A surface that mixes carboxylates with aromatic rings poses an awkward chemical problem: a binder must cover the rings without stranding charged groups away from water or a partner. The site on the Spherulin 4-like cell surface protein from Helotiales was such a surface, formed largely by loops and rich in aspartate, glutamate and tyrosine.

The target sequence was: MVLATSILIPLYLYPTKGAWTWVTNAIATYPSLPFTIIVNPDSGPGVLHEYPEDEYISGITNLTKYDNVKLLGYVDTRFMDKSTSEVDQEVETYKYWSTYTKANIAIDGIFFDDAVNEWTSASSGYMTDIASNAHALNLTVTFNPGTIADSEFFTIADKVVMIEDDYSAFTSRKGGSLNKIADTQQGQSSVIIYDFSGSQSQQDNTVNSIVASGVSEVYITTVEYTSQSKMWTQFVDAVNSAVGN

The starting design, a 94-residue minibinder, was: MDFRRRFFRRLLFRRLFGEDDEIFQVIFDLLFGGGTPADQDEALEQFEQQRPEFNRRIRPVMRQLPPEEREELHDFQFQLRFRFRRYRRRFFRR

Computed backbone of the complex, before any changes:
């Protein structure tokens, strides 16, 4: 069996000088390990139809030089409270970055946050609309409901974040949420654990369990998404080992 | 919590919105309010309703701010959105 789990990083840290070095160091250390990085300038791309700020241009340029990196642009759907027109304009703004001539700051896909997890007549229309627009722009689609989502979303998205829990919540279910990810969904599912409070051995075991489940992407951090995990190098090493690299 | 960071944010937001502005008052309550968890949840809901206006007022001036102020705005927005998302998700089926 080929284990193909990669790392998904919500990089919601402003790219002041040196701020993203811990990410680029890991990417360079493990050229065979895929990394997907979510950039989030302003709960979205920032000013519509413009290029991002110089700090983001520099930070993104430092990421796009690596072959094992995919970039996702963050878009908040606000549980459908943001209109599809507004969402589509933000997606189109990320695509506009591909026209920047001074450096490669192109975005590969969209991370649609605060997504609903239930497939209804309303949500199916909304989510199909925004996914179709991103795909028409040749951008991949990731939905983050942060919880077990209805199977229909997998027919319109490339990835779905099926677990986004703090470590305490994750362990209290004893793998129950992980077991709710169907075999056919595992290759399109992502798992995020924040506020990890365990030992290095517990992080290793958690990584091994997640990789063994066949899910596509994992992130475990001792903090949230605006700073480096205190166990970051151990996490990356654990994923690399678990996937057999 | 870094007390210097909260004080820095207070001065920044007072400058951007004014002390009598409803958005500043909600921000102040979130930075310095000591109330119950329910009071904090109410303040989060109030800010979520104000967030589109906050963004409308911040986006045009973003490029004119020093990098350290842009960093604080970014971190503040994420912290509040993360807290609101956790609050809202308590009502999701899991």
């Amino acid at each position: 069996m080929v284990l193909a789990t990669s790392i998904l990083i919500p990089l919601y840290l402003y790219p002041t000088k040196g701020a993203w070095t811990w990410v680029t160091n890991a990417i360079a250390t493990y050229p065979s390990l895929p990394f997907t990085i979510i950039v989030n300038p302003d709960s979205g791309p920032g000013v519509l139809h413009e290029y991002p700020e110089d700090e983001y241009i520099s930070g993104i340029t430092n990421l796009t030089k690596y072959d094992n990196v995919k970039l996702l642009g963050y878009v908040d759907t606000r549980f459908m409270d943001k209109s599809t027109s507004e969402v589509d304009q933000e997606v189109e703004t990320y695509k506009y970055w591909s026209t920047y001539t001074k450096a490669n700051i192109a975005i590969d896909g969209i991370f649609f946050d605060d997504a609903v997890n239930e497939w209804t007549s309303a949500s199916s229309g909304y989510m199909t609309d925004i996914a179709s627009n991103a795909h028409a722009l040749n951008l991949t689609v990731t939905f983050n409901p942060g919880t077990i989502a209805d199977s229909e979303f997998f027919t319109i998205a490339d990835k779905v974040v099926m677990i986004e829990d703090d470590y305490s919540a994750f362990t209290s279910r004893k793998g129950g949420s992980l077991n709710k990810i169907a075999d056919t969904q595992q290759g399109q599912s992502s798992v995020i654990i924040y506020d990890f409070s365990g030992s290095q051995s517990q992080q290793d075991n958690t990584v091994n369990s997640i990789v063994a489940s066949g899910v596509s992407e994992v992130y475990i951090t001792t903090v949230e998404y605006t700073s480096q995990s205190k166990m970051w190098t151990q996490f990356v090493d654990a994923v690399n080992s678990a996937v057999g690299n | 919590m870094d007390f210097r960071r909260r004080f820095f944010r207070r001065l920044l937001f007072r400058r951007l919105f004014g002390e009598d502005d409803e958005i500043f008052q909600v921000i102040f309550d979130l930075l310095f309010g000591g109330g119950t968890p329910a009071d904090q949840d109410e303040a989060l809901e109030q800010f979520e309703q104000q967030r589109p206006e906050f963004n409308r007022r911040i986006r045009p001036v973003m490029r004119q701010l020093p990098p350290e102020e842009r960093e604080e705005l970014h971190d503040f927005q994420f912290q509040l959105r993360f807290r609101f998302r956790r609050y809202r998700r308590r009502f999701f089926r899991r």

All structures were computed, and every effect on binding reflects a prediction model's assessment of the interface, not a measurement. The binder met the site mainly through its third and fourth helices. Each candidate was made from, and compared with, the best design so far, termed the reference.

The first candidate, P52A+P67R, replaced two binder prolines that only grazed the target, P52 at R78 and P67 at Y14 and E55. It was predicted to bind worse, and the starting design remained the reference. No reliable pose emerged. Such light contacts hardly explained the loss, although prolines can matter through backbone shape.

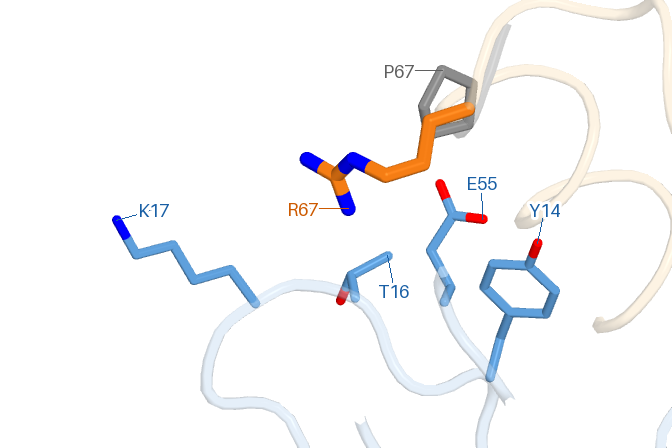
P67R overlaid on the reference pose near target Y14, T16, K17 and E55, with the old side chain gray, the new one orange and target residues blue. The close-ups each come from a single predicted structure, whose polar contacts are dashed; the description keeps to bonds found in a majority of the models.

R70L+E71L altered neighbours in helix 4. Both lay against target Y14, and R70 also hydrogen-bonded to it and formed salt bridges with target E53 and E55. Computed binding stayed about level, and the pair was not kept. L70 still covered Y14 while L71 rested on target T16, so nonpolar contact may have offset the lost charge pairs.

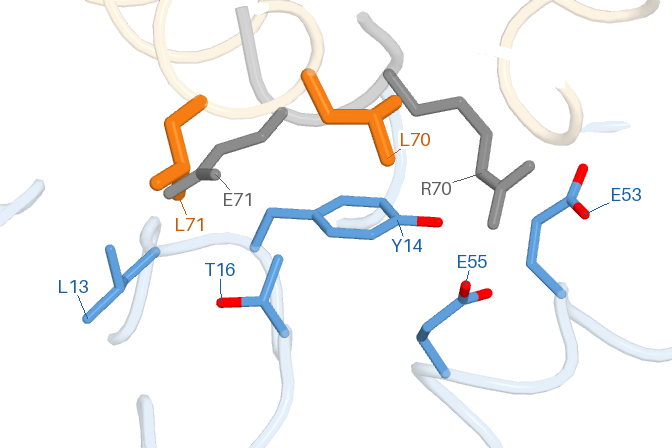
R70L+E71L beside target L13, Y14, T16, E53 and E55.

R70S replaced the same arginine alone, with its links to target Y14, E53 and E55. This edit was predicted to be deleterious and was dropped. The model could not place the binder with confidence; serine was probably too short either to cover the ring or to reach the carboxylates.

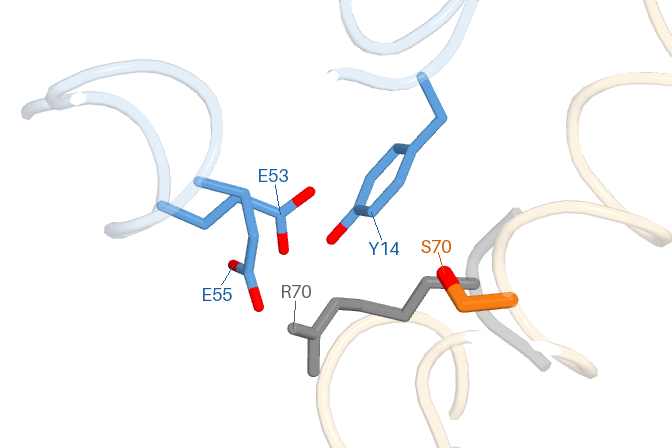
R70S with target Y14, E53 and E55.

Further along helix 4, F82K changed a phenylalanine nestled against target Y194, E224 and Y225. The candidate was less likely to bind, by the model, and was set aside. Its pose was uncertain, but the loss suggested that this tyrosine-lined patch preferred a ring to a flexible cation, despite the nearby glutamate.

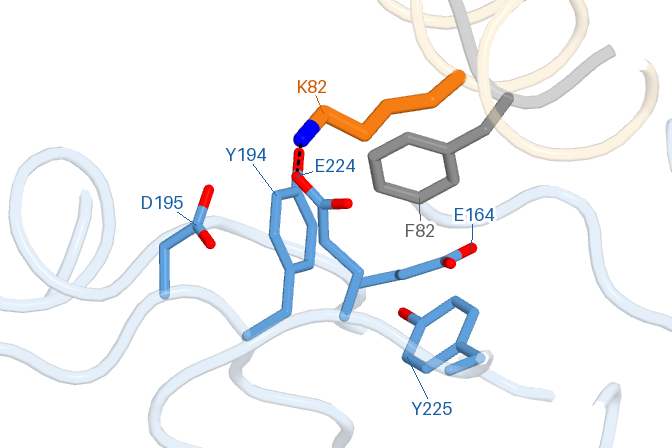
F82K among target E164, Y194, D195, E224 and Y225.

R51E reversed a charge in helix 3, where the arginine paired with target D76 but also pressed against the like-charged target R78. Computed binding went up, and this candidate became the reference. E51 formed a salt bridge with R78, while binder E48 lost its bonds to that residue and lay near target D81. Separating the two arginines plausibly contributed to the gain.

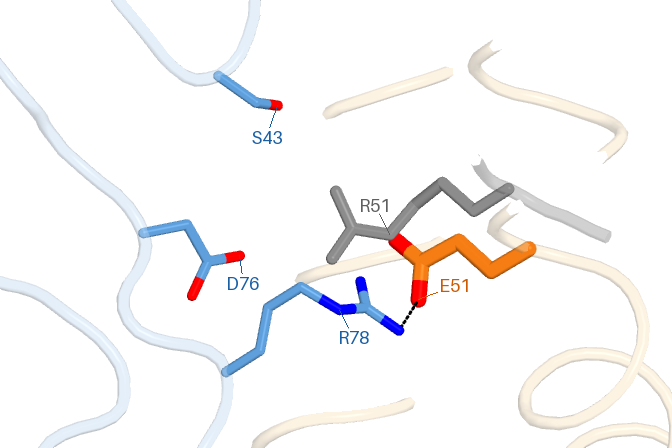
R51E near target S43, D76 and R78.

R70K exchanged one cation for another at the position touching target Y14, E53 and E55. It brought a predicted gain and was carried forward. Lysine gave up the hydrogen bond to Y14 but kept the ring contact and both salt bridges, and now lay against E55. Binder R63 and R88 also gained salt bridges, to target E53 and D81 respectively. The smaller charged group may have fitted this acidic corner more comfortably.

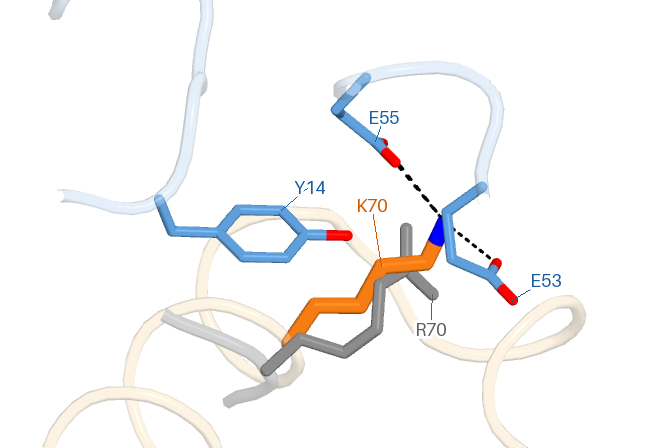
R70K beside target Y14, E53 and E55.

R89I concerned a helix 4 arginine that bridged target D113 and E164 and hydrogen-bonded to the backbone of target P145. Predicted binding fell, so the arginine stayed. I89 made no lasting contact, and binder F92 left target F79. A short, branched hydrocarbon presumably had neither the reach nor the hydrogen-bond donors for these polar partners.

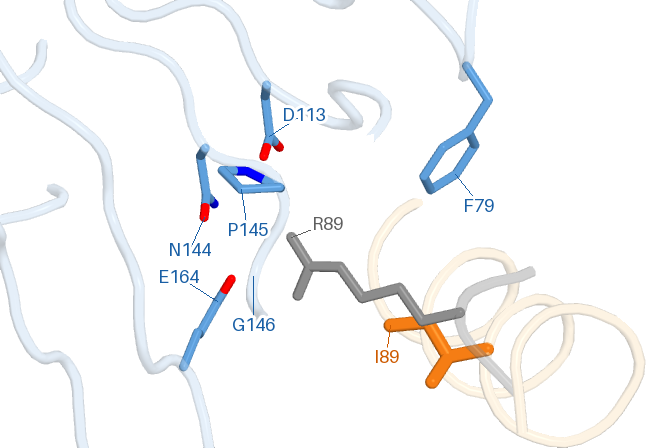
R89I with target F79, D113, N144, P145, G146 and E164.

E51K returned a positive charge to the position now paired with target R78. The edit was predicted to be neutral, and glutamate was retained. K51 hydrogen-bonded to target S43 instead. The salt bridge thus seemed dispensable, and the earlier gain may have owed more to removing arginine than to adding a negative charge.

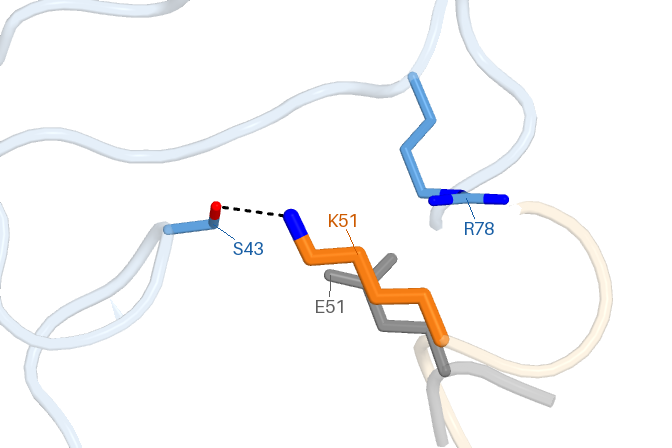
E51K near target S43 and R78.

R59T+K70M altered the helix 3 arginine paired with target D42 and the lysine contacting target Y14, E53 and E55. The predicted loss was large, and neither edit was kept. T59 had no stable partner, M70 touched only Y14, and binder R63 lost target E53. Forfeiting several salt bridges was the likely cause, though the two edits could not be separated.

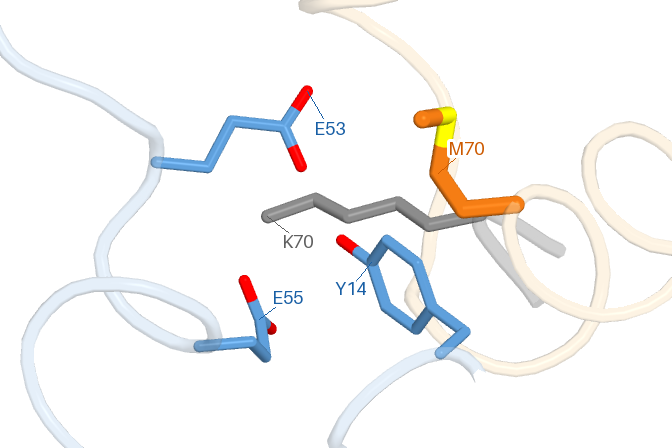
K70M with target Y14, E53 and E55.

In helix 4, H74F replaced a histidine that sat against target Y12, Y14 and P41 and hydrogen-bonded to target Y56 and the N40 backbone. This candidate was predicted to bind far worse and was discarded. Phenylalanine kept the packing and extended it to target L13 and N40, but made neither hydrogen bond. The pocket apparently needed a ring that could also satisfy its polar groups.

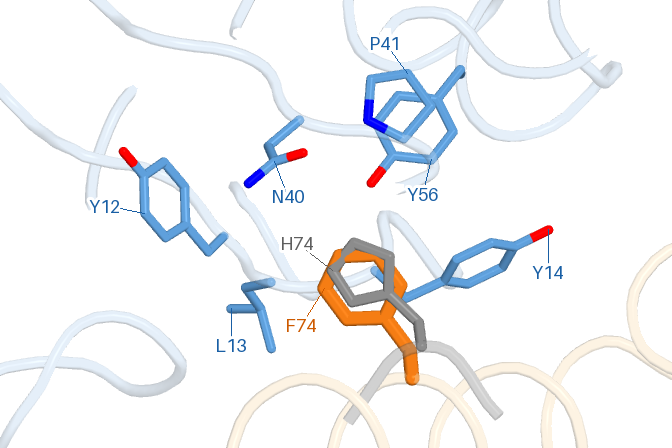
H74F among target Y12, L13, Y14, N40, P41 and Y56.

E48D shortened a helix 3 carboxylate that lay close to the like-charged target D81. Computed binding went down, leaving the reference unchanged. D48 did form a salt bridge with target R78, but binder K70 and R85 lost their packing against target E55 and D113. The local contacts did not explain the result.

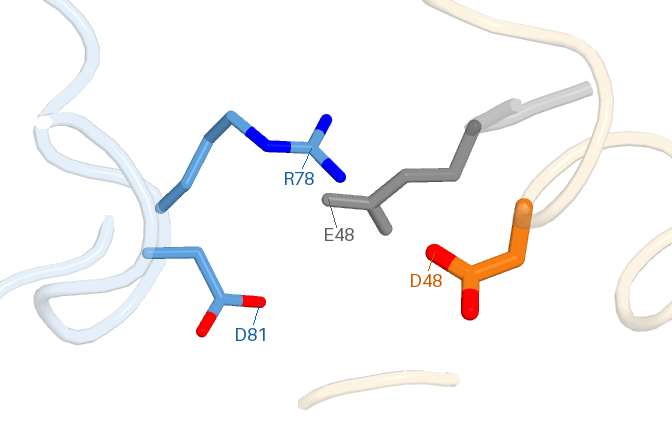
E48D near target R78 and D81.

K70Y put an aromatic ring where lysine had touched target Y14 and paired with E53 and E55. By the model, it was much less likely to bind, and lysine stayed. Y70 contacted only Y14, while binder H74 lost that tyrosine and binder E71 lost target T16. The ring may have displaced its neighbours as well as sacrificing the charge.

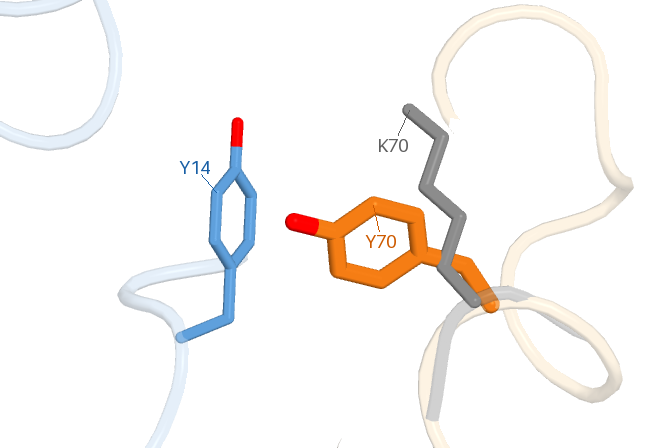
K70Y beside target Y14, with the earlier binder superposed on the new pose.

K70F placed a ring without a hydroxyl at the same junction of target Y14, E53 and E55. It was predicted to be strongly deleterious and was not adopted. No dependable pose was obtained, but both aromatic results suggested that a bulky, uncharged ring suited this position poorly.

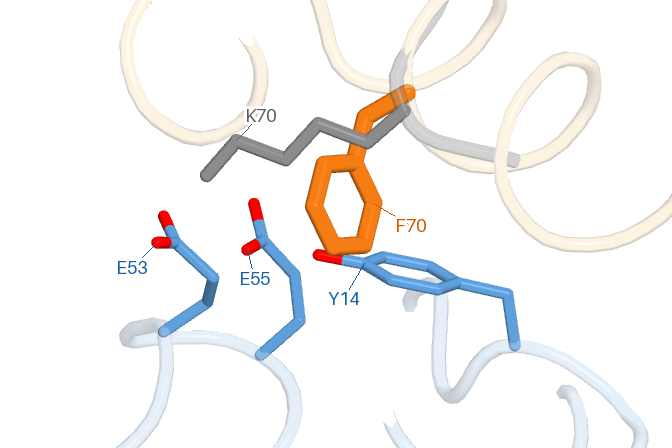
K70F superposed on the reference pose, with target Y14, E53 and E55.

K70L offered the same three target residues an aliphatic side chain in place of lysine. The result was a predicted loss, smaller than with the rings, and the reference held. L70 kept only the Y14 contact, so the missing salt bridges probably mattered. The earlier neutral result with leucine had included E71L and had been judged against arginine.

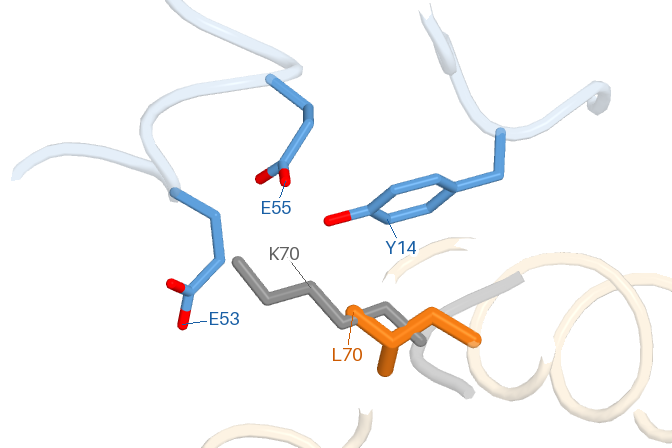
K70L with target Y14, E53 and E55.

R59A+R88E changed two arginines: R59, paired with target D42, and R88 in helix 4, which lay on target F79 and paired with D81. Computed binding dropped sharply, and both were restored. A59 lost steady contact, while E88 stayed on F79 without the salt bridge. Withdrawing positive charge from an acidic surface plausibly accounted for this, though neither edit was tested alone.

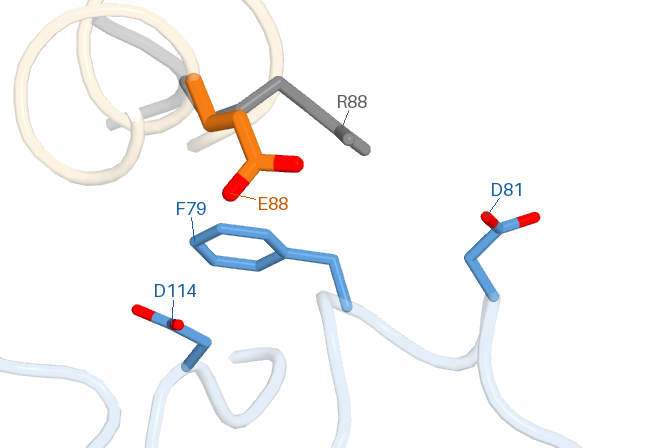
R88E near target F79, D81 and D114.

E48N+R85K combined an edit to the glutamate near target D81 with one to the helix 4 arginine that packed and paired with target D113 and D114. The candidate was predicted to bind better and became the reference. N48 hydrogen-bonded to target R78, including a backbone bond, and K85 bridged target D113 and E164. Relief of repulsion at D81, the altered pairing of the cation, or both could have been responsible.

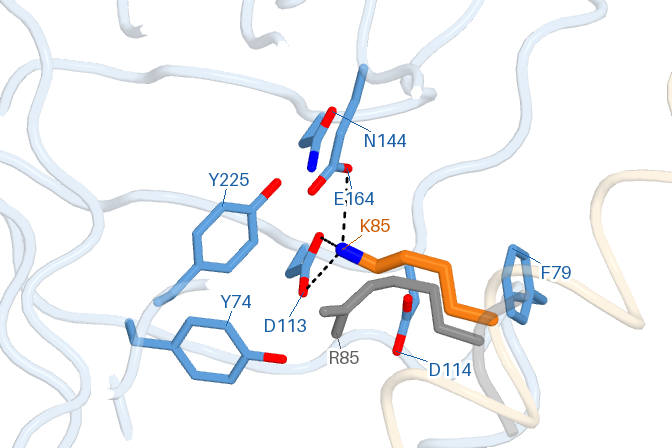
R85K among target Y74, F79, D113, D114, N144, E164 and Y225.

R90K involved a helix 4 arginine with no persistent target contact. Computed binding was essentially unchanged, and the edit was not kept. Lysine likewise found no partner, as would be expected of a position outside the interface.

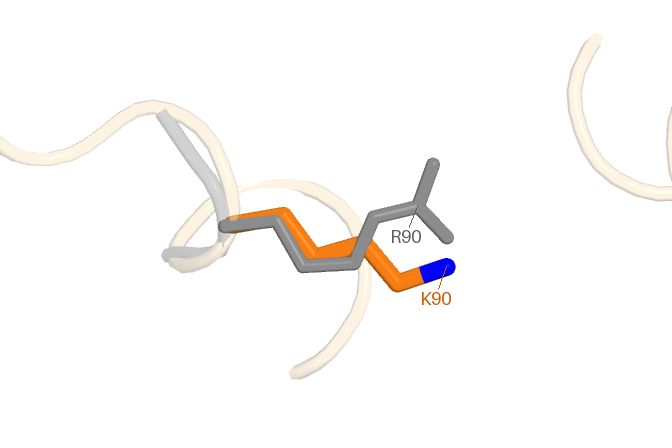
R90K, with no target residue near enough to be drawn.

R86K replaced a helix 4 arginine resting on target Y194. It made little predicted difference, so arginine remained. K86 formed a salt bridge with target E224 instead, apparently trading one contact for another of similar worth.

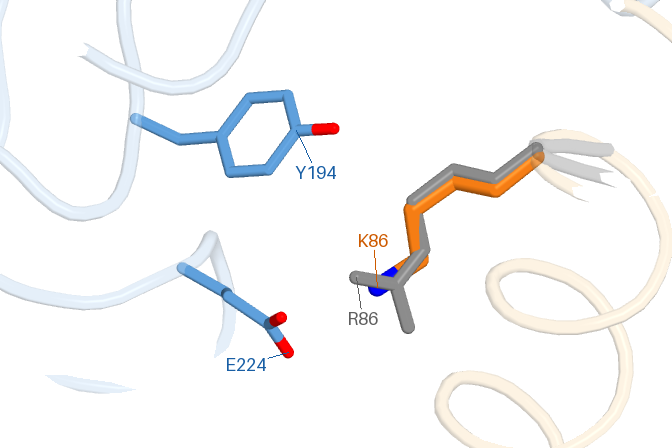
R86K beside target Y194 and E224.

The best design overall therefore carried E48N+R51E+R70K+R85K. It had a confidently modelled interface and was predicted to bind far better than the start.

Its sequence was: MDFRRRFFRRLLFRRLFGEDDEIFQVIFDLLFGGGTPADQDEALEQFNQQEPEFNRRIRPVMRQLPPEEKEELHDFQFQLRFRFKRYRRRFFRR

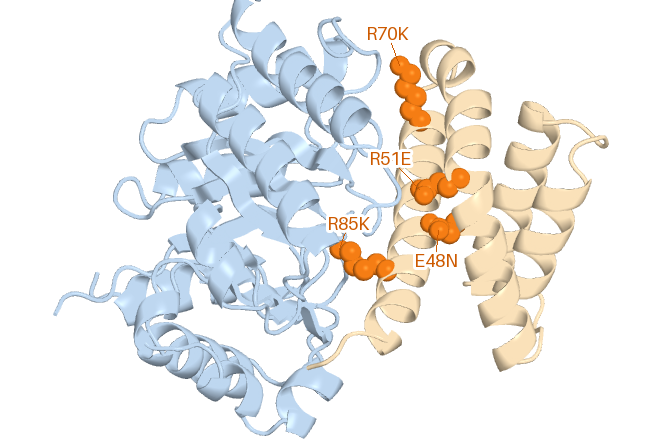
The final complex, with the target pale blue, the binder pale orange and side chains differing from the start as orange spheres.

Taken together, the predictions favored a binder whose fourth helix matched each patch of the target with its own kind of side chain. They preferred lysine at binder position 70, beside target Y14, E53 and E55; histidine at 74, in the pocket bounded by Y12, N40 and Y56; phenylalanine at 82, against Y194 and Y225; and arginine at 89, reaching E164 and the P145 backbone. Near target R78, glutamate or lysine at binder position 51 appeared preferable to arginine. Asparagine at 48 and lysine at 85 were supported only together, and the case for keeping binder R59, R88, P52 and P67 also rested on paired edits. Positions 86 and 90 tolerated either arginine or lysine. The changes to avoid, by the model, were serine or aromatic rings at 70, aspartate at 48, lysine at 82, and purely nonpolar replacements for binder K70, H74 or R89.